Q: What surface does this nanobody cover on its target, ribosomal RNA small subunit methyltransferase D from Alcanivoracaceae?

Target: MWRIWPSSVLVRRHHKSFRIRTVGTPVRRKSAVASRGPNRKGGATSKGQVRIIGGERRGHRLQFVDQGGDLRPSSDRMRETLFNWLQFELPGLRVLDLFAGSGVLGAEALSRGAQRAVLVEKKRERAADLKRQLLPLFDDRIEIHTADALQWAGQSALQFDLVFVDPPYDLGLAEPACAALEERGLLAAQAWIYVESRRHAEEPVVPSNWQLHREKSGGDIRARLFRREEI

Starting nanobody: QVQLVETGGGLVQPGGSLKLSCAASGSISDFFFFGWYRQAPGKQRELVATMTEKYPGVSEDSVKGRFTISRDNAKNTVYLQMNSLKPEDTAVYYCNAWIRRGSLQDYWGQGTQVTVSS

Predicted complex (target, then binder):
Amino acid sequence: MWRIWPSSVLVRRHHKSFRIRTVGTPVRRKSAVASRGPNRKGGATSKGQVRIIGGERRGHRLQFVDQGGDLRPSSDRMRETLFNWLQFELPGLRVLDLFAGSGVLGAEALSRGAQRAVLVEKKRERAADLKRQLLPLFDDRIEIHTADALQWAGQSALQFDLVFVDPPYDLGLAEPACAALEERGLLAAQAWIYVESRRHAEEPVVPSNWQLHREKSGGDIRARLFRREEI
Amino acid sequence: QVQLVETGGGLVQPGGSLKLSCAASGSISDFFFFGWYRQAPGKQRELVATMTEKYPGVSEDSVKGRFTISRDNAKNTVYLQMNSLKPEDTAVYYCNAWIRRGSLQDYWGQGTQVTVSS
């Protein structure tokens, strides 16, 4: 059903607006990479922002509010690495951000030329904030679902070319999410799957037909990009 | 086909405790994931605790330190120990389990009501 997506969406990835700023605004050089890292305080409300690094929405900042410490945006450096790995593959892909959080992975993919993205976020207020911020940027190229990720994956009939699996680390959700993606038929024959986990913990097991294509560790995280092979 | 049946719900005062049970009709050693979920009136079903074959039980932030998931393979039962209960914990509690048997299959119980009220 959803495999018949509208194909008329024009994606202009290589158009760059060069803006020459006149002298007189000295705060332009505040480092965007110094935005908040992962929240580590349980039970506290915190606010932060994360930016889109590349593509047509480069420089746009996404605001987020984290309650309970489960929201942890990937660092600018790790996101840049991931999207450099995907730079020649990403245009035109159907994307799933299964644990959307701040929405930055799905938003970055769309900014860099993905055809469409589905973002799944369990917290209603966070999903509402994603809709408020991302629908004006991407219009009908983005769908945002308020749902539990495993429940959504277990019931979805959609297929995807690229999936981000970046769950909260402490709940053991990566393995069942990866199993659901494979066993419920959410993956195209040669899909890409990104899995993020703790660097020094036992790595989540993935389906055996997923071939490790790239990996990198940075700080407390391990990033792995897989290429699916159809059995 | 596996059936899951939740028991142990009921009415309890704030600060009280309950232990929920999820009894399976077959061996739970074949499951790779267990989750306890809850659904309050007018709200979406939300995850509260998980356990996998590789990872010990972990609770969501909203109930961390108060709820503990555990299992007894000999009794084919998964538990949710709920302590320091609050009125906002009032919900129907469901157990969910995922098994690899040919195709991927997940199972849900019918739910057990927990009411926290004076």
């Amino acid at each position: 059903m959803w495999r018949i997506w509208p194909s008329s969406v024009l994606v202009r990835r290589h158009h760059k607006s060069f803006r020459i700023r006149t002298v007189g605004t000295p705060v332009r050089r505040k480092s965007a990479v110094a935005s908040r890292g992962p929240n580590r305080k349980g039970g506290a409300t915190s606010k932060g922002q994360v930016r889109i690094i590349g593509g047509e929405r480069r420089g746009h900042r996404l605001q987020f509010v984290d309650q309970g410490g489960d929201l942890r945006p990937s660092s600018d450096r790790m996101r840049e690495t991931l999207f450099n790995w995907l730079q020649f593959e990403l245009p035109g892909l159907r994307v799933l951000d299964l644990f959307a959080g701040s929405g930055v992975l799905g938003a970055e993919a769309l900014s860099r030329g993905a055809q469409r993205a589905v973002l799944v976020e369990k917290k209603r207020e966070r999903a509402a904030d994603l809709k408020r911020q991302l629908l004006p940027l991407f219009d009908d190229r983005i769908e945002i679902h308020t749902a539990d990720a495993l429940q959504w994956a277990g019931q979805s009939a959609l297929q995807f070319d690229l999936v981000f699996v970046d769950p909260p680390y402490d709940l053991g959700l990566a393995e069942p999410a990866c199993a659901a993606l494979e066993e419920r038929g959410l993956l195209a024959a040669q899909a890409w799957i990104y899995v993020e986990s703790r660097r020094h913990a036992e790595e989540p097991v993935v389906p055996s037909n997923w071939q490790l294509h790239r990996e990198k560790s940075g700080g407390d995280i391990r990033a792995r990009l897989f290429r699916r092979e159809e059995i | 086909q596996v059936q899951l049946v939740e028991t142990g719900g009921g009415l309890v005062q704030p600060g009280g405790s309950l232990k929920l049970s999820c009894a399976a009709s077959g061996s739970i050693s074949d499951f790779f994931f267990f989750g306890w979920y809850r659904q309050a009136p007018g709200k979406q079903r939300e995850l509260v605790a998980t356990m996998t074959e590789k990872y010990p039980g972990v609770s969501e932030d909203s109930v961390k330190g108060r709820f503990t998931i555990s299992r007894d393979n000999a009794k084919n039962t998964v538990y949710l120990q709920m302590n320091s209960l609050k009125p906002e914990d009032t919900a129907v509690y469901y157990c969910n389990a995922w098994i690899r048997r040919g195709s991927l299959q997940d199972y849900w119980g019918q739910g057990t009501q927990v009411t926290v009220s004076s």

A: It covers helices and adjoining loops, where the target's nonpolar L150, L171, L173 and P176 lie among charged residues such as E175, E183 and R184. Numbering is sequential along each chain, with no antibody scheme. All structures and outcomes here are model predictions, plausible but untested.

Q: What does T50G+W98Y do to the binder?

A: T50 in CDR2 hydrogen-bonds to the backbone of target L171, and W98 in CDR3 rests on target A180. Predicted affinity falls sharply. The mutant has no reliable pose, so its contacts are unknown and neither edit can be singled out.

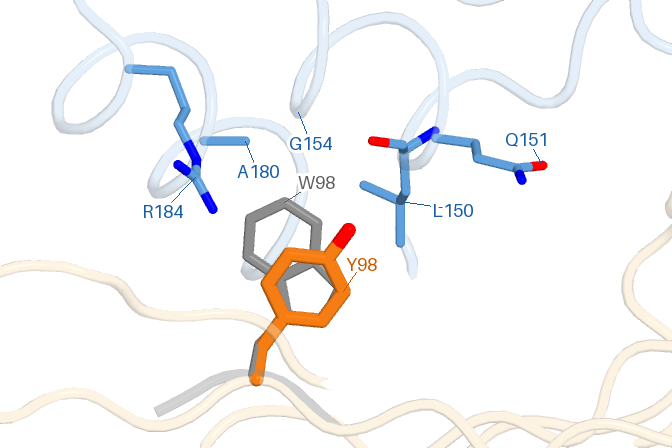
W98Y laid onto the earlier pose near target L150, A180 and R184, with the old side chain gray, the new one orange and target residues blue. These views use one predicted model apiece and draw its polar contacts as dashes; the text goes by what most predictions agree on, which may be fewer bonds.

Q: And K54Q+D106L?

A: K54 in CDR2 forms a salt bridge with target E175, as does D106 in CDR3 with target R184. The modelled interaction is about as strong as before, so the starting design stays. Q54 grazes E175, L106 leans on target Q151, and the pose shifts. New hydrogen bonds from binder Q44 may offset the lost bridges.

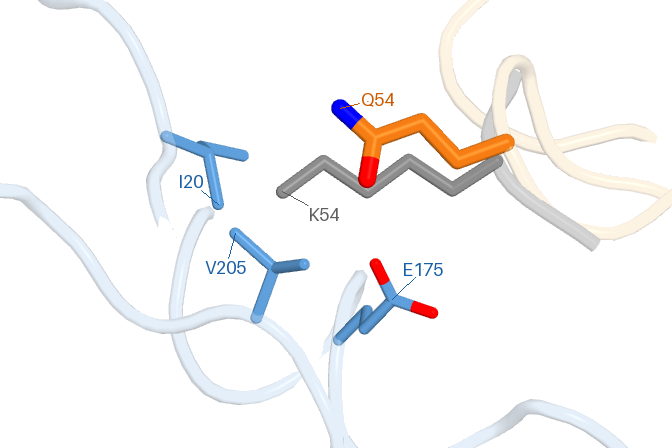
K54Q near target E175 and V205, with the old binder laid onto the new pose.

Q: What about S103V?

A: S103 in CDR3 only brushes target E183. Predicted affinity holds level, and the edit is dropped. Valine makes no lasting contact, so little seems gained or lost.

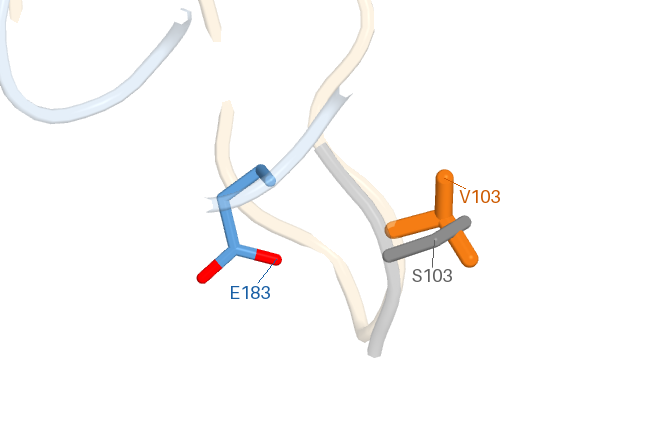
S103V beside target E183.

Q: How does K54R fare?

A: K54 pairs with target E175. The mutant is predicted to bind better and becomes the working design. Arginine keeps that salt bridge, adds one to target E202 and lies against V205, while binder R100 picks up target E183. Arginine's longer reach and broad charged tip probably let it span neighbouring acids.

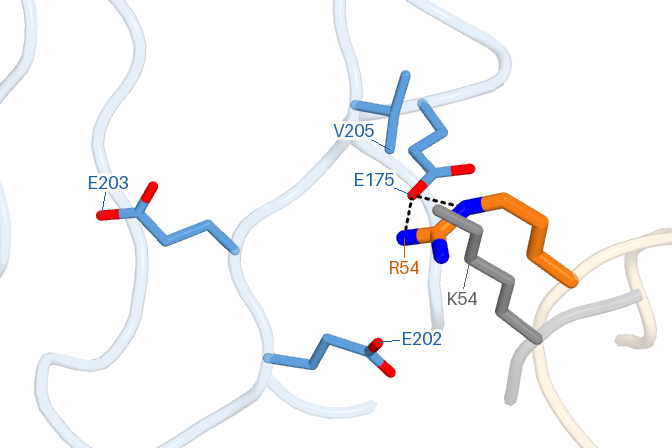
K54R among target E175, E202, E203 and V205.

Q: What happens with F33W on that background?

A: F33 in CDR1 nestles against target L150, L173 and P176. The modelled interaction gets weaker. Tryptophan keeps those partners and adds a hydrogen bond to the backbone of target G172, so the contacts don't explain the loss. The larger ring may fit less comfortably.

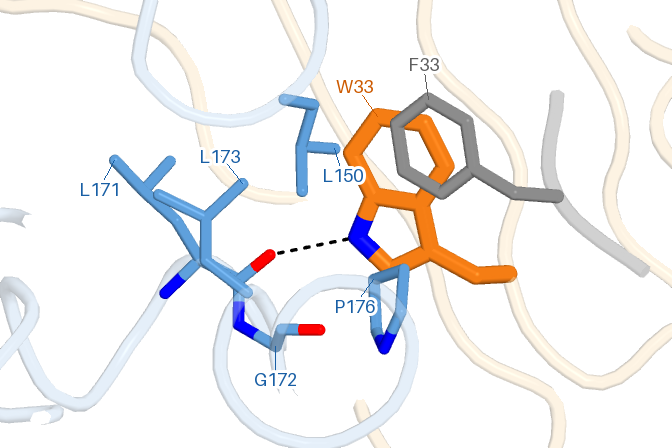
F33W with target L150, G172, L173 and P176.

Q: And F33Y?

A: Against the working design, with F33 on that same nonpolar patch, predicted affinity falls. Tyrosine holds target L150 and L173 but loses P176. Its hydroxyl may be awkward to accommodate among these greasy side chains.

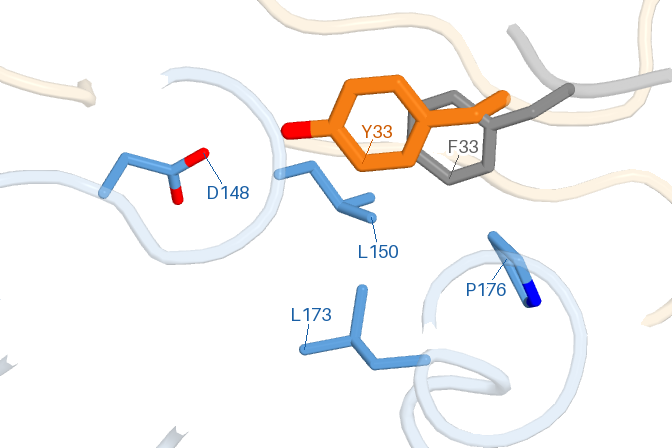
F33Y near target D148, L150, L173 and P176.

Q: What does F32E do?

A: F32 in CDR1 lies across target E175, P176 and A179. This mutant is predicted to bind far worse, and no dependable pose emerges. Replacing a flat ring with a negative charge near E175 plausibly costs packing and adds repulsion.

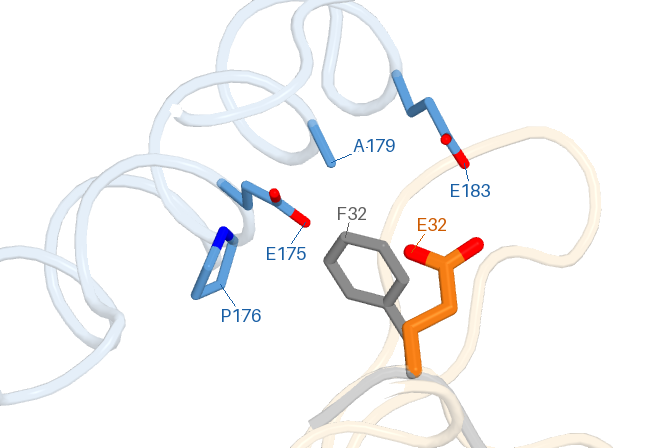
F32E laid onto the earlier pose by target E175, P176, A179 and E183.

Q: How about F33R?

A: It replaces the ring touching target L150, L173 and P176, and the modelled interaction gets much weaker. Arginine bridges to target D148 and keeps only L150 of the old partners. The pose moves, breaking binder T50's hydrogen bond. A salt bridge apparently cannot replace phenylalanine's fit here.

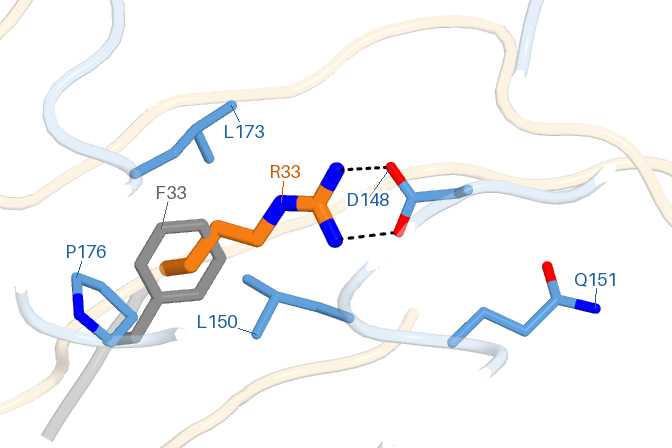
F33R with target D148, L150, L173 and P176.

Q: What comes of P56S+D106N?

A: P56 in CDR2 has no stable target contact, while D106 pairs with target R184. Predicted affinity rises, and both edits join K54R in the working design. S56 skims target D170, N106 hydrogen-bonds to target Q151, and the binder's framework Y37 gains a hydrogen bond to target D148. These polar contacts may outweigh the lost bridge, but neither edit can take the credit alone.

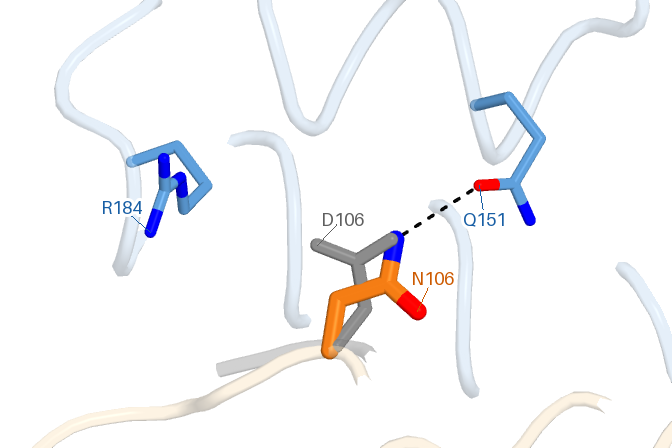
D106N with target Q151 and R184.

Q: And F31Y?

A: F31 in CDR1 makes no persistent contact with the target. Predicted binding is essentially unchanged, and the edit is left out. Tyrosine finds no partner either, which probably explains why its hydroxyl matters little.

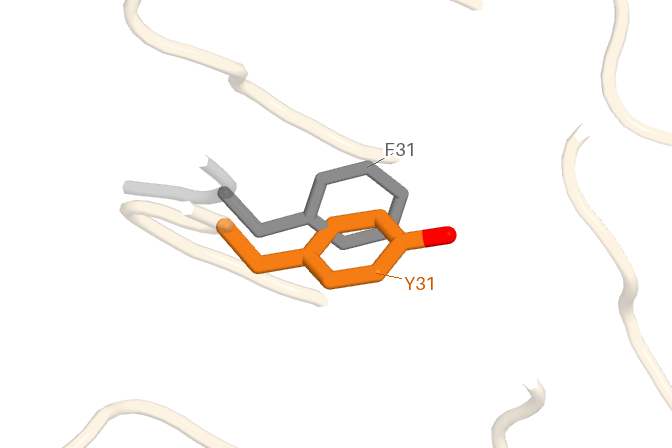
F31Y, with no target residue close enough to be drawn.

Q: What does R100L do?

A: R100 in CDR3 has a salt bridge to target E183. Predicted affinity stays about the same, so arginine remains. Leucine rests against E183 instead, and binder W98 and L104 adjust their packing. The charge pair seems replaceable.

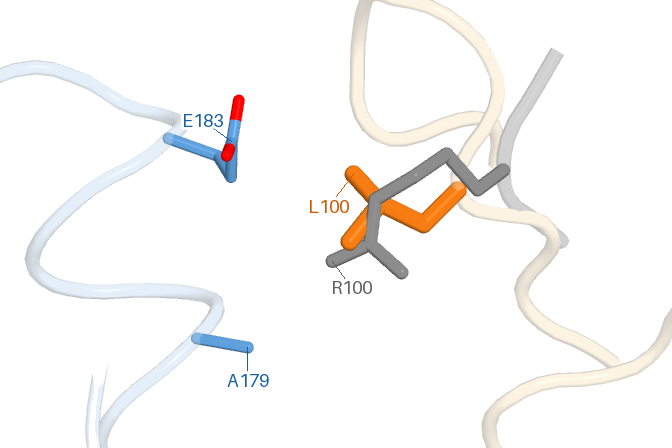
R100L beside target A179 and E183.

Q: How does V58A fare?

A: V58 in CDR2 is in only faint contact with target L171. The modelled interaction gets stronger, and the edit enters the working design. Both A58 and binder T50 now pack against L171, and binder E60 forms a salt bridge with target K122. The smaller side chain probably lets this stretch settle closer.

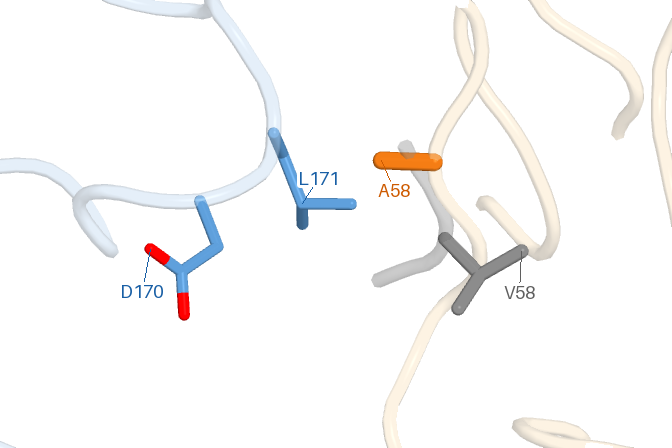
V58A next to target D170 and L171.

Q: What about T50Y+S103R?

A: T50 touches target L171 and hydrogen-bonds to its backbone, while S103 grazes target E183. Predicted affinity falls steeply. Y50 still engages L171 and reaches target L173, and R103 hardly meets E183. Binder F33 loses L173 and A58 loses L171, suggesting that tyrosine crowds its neighbours, though the pair leaves the cause uncertain.

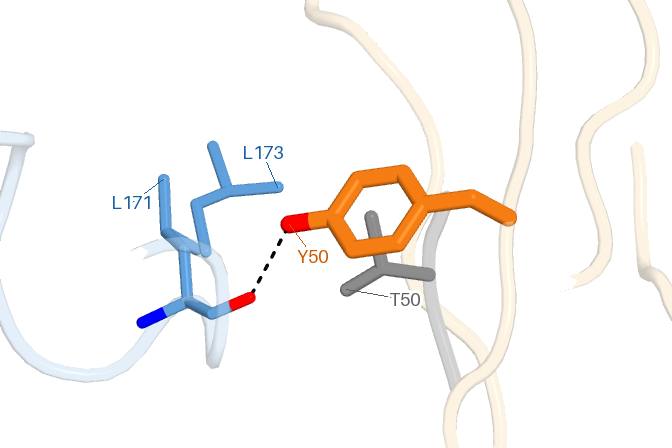
T50Y with target L171 and L173.

Q: And N96Y?

A: N96 in CDR3 hydrogen-bonds to target Q151. The mutant is predicted to bind worse. Tyrosine merely presses against Q151, and binder Y37 also loses its hydrogen bond there. A bulky ring likely disrupts this polar network.

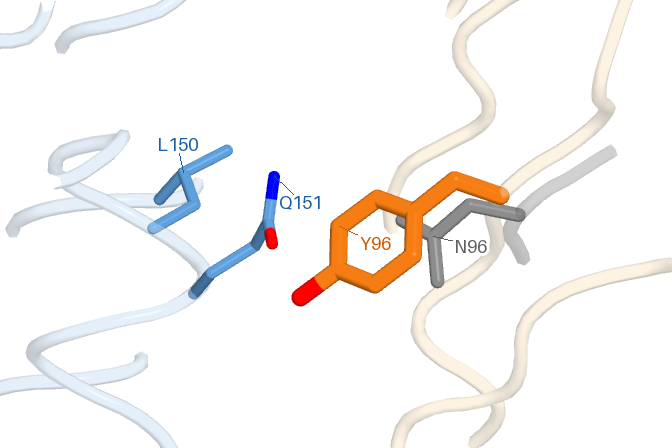
N96Y beside target L150 and Q151.

Q: What happens with R54N+S59T?

A: R54 bridges target E175 and E202 and hydrogen-bonds to the E203 backbone, while S59 in CDR2 just skims target L171. The modelled interaction gets weaker. N54 reaches only E175, with a hydrogen bond, and T59 stays marginal. Losing arginine's reach and charge is a plausible cause, although S59T may contribute.

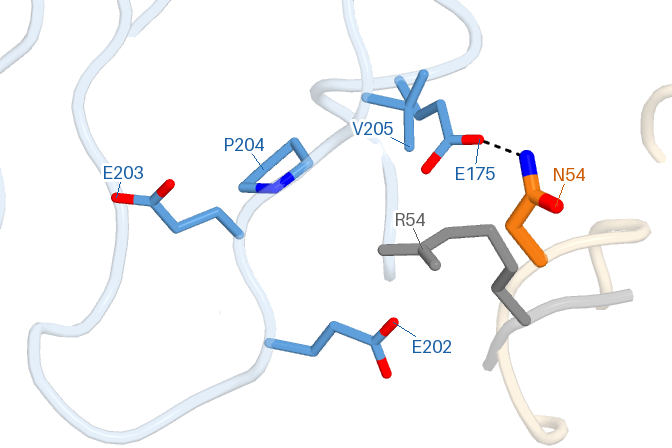
R54N near target E175, E202 and E203.

Q: How about S59W?

A: S59 lightly touches target L171. Predicted affinity falls. Tryptophan packs against L171, but binder T50 and A58 lose their packing there, and F33 loses target L173. The big ring seems to gain its contact at its neighbours' expense.

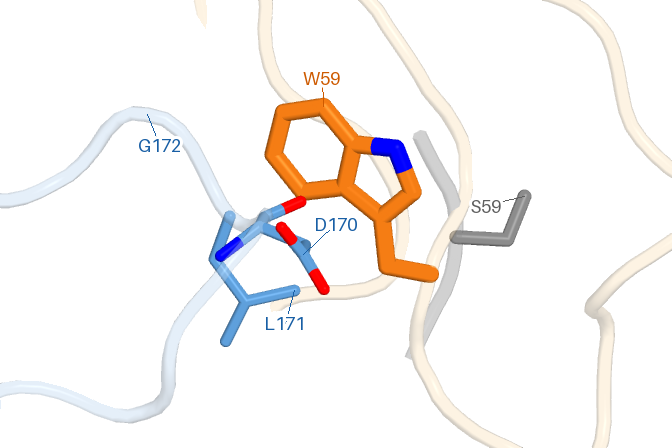
S59W by target D170, L171 and G172.

Q: Which design comes out best overall?

A: The working design with K54R+P56S+V58A+D106N. It is predicted to bind far better than the start, and its modelled interface is confident.

Its sequence: QVQLVETGGGLVQPGGSLKLSCAASGSISDFFFFGWYRQAPGKQRELVATMTERYSGASEDSVKGRFTISRDNAKNTVYLQMNSLKPEDTAVYYCNAWIRRGSLQNYWGQGTQVTVSS

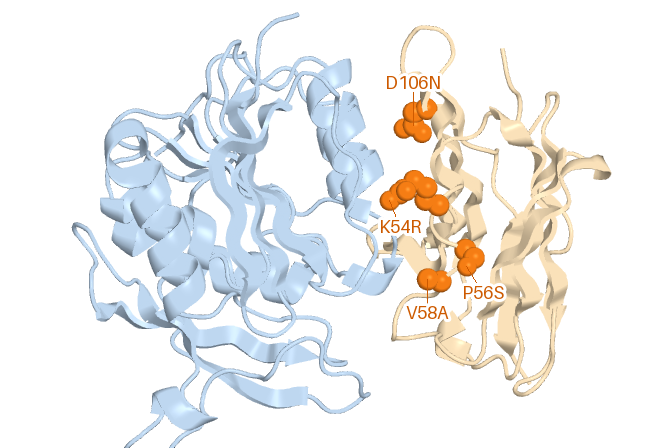
The final complex, with the target pale blue, the binder pale orange and side chains that differ from the start as orange spheres.

Q: What does this target want from a binder?

A: The predictions favor phenylalanine at binder positions 32 and 33, covering the target's nonpolar surface around P176. At 33, even tyrosine and tryptophan do worse. Arginine at 54 suits the acidic pair E175 and E202. Around target L171, compact side chains are favored: threonine at 50, alanine at 58 and serine at 59.

Target Q151 suits hydrogen-bonding partners, here binder Y37, N96 and N106, though N106 is supported only together with S56. Binder W98 and L104 supply packing against target A180 and A179, while positions 31, 100 and 103 tolerate the single edits tried. The predictions argue against putting charge in place of F32 or F33, adding bulk around target L171, or trading N96's hydrogen bond for a ring.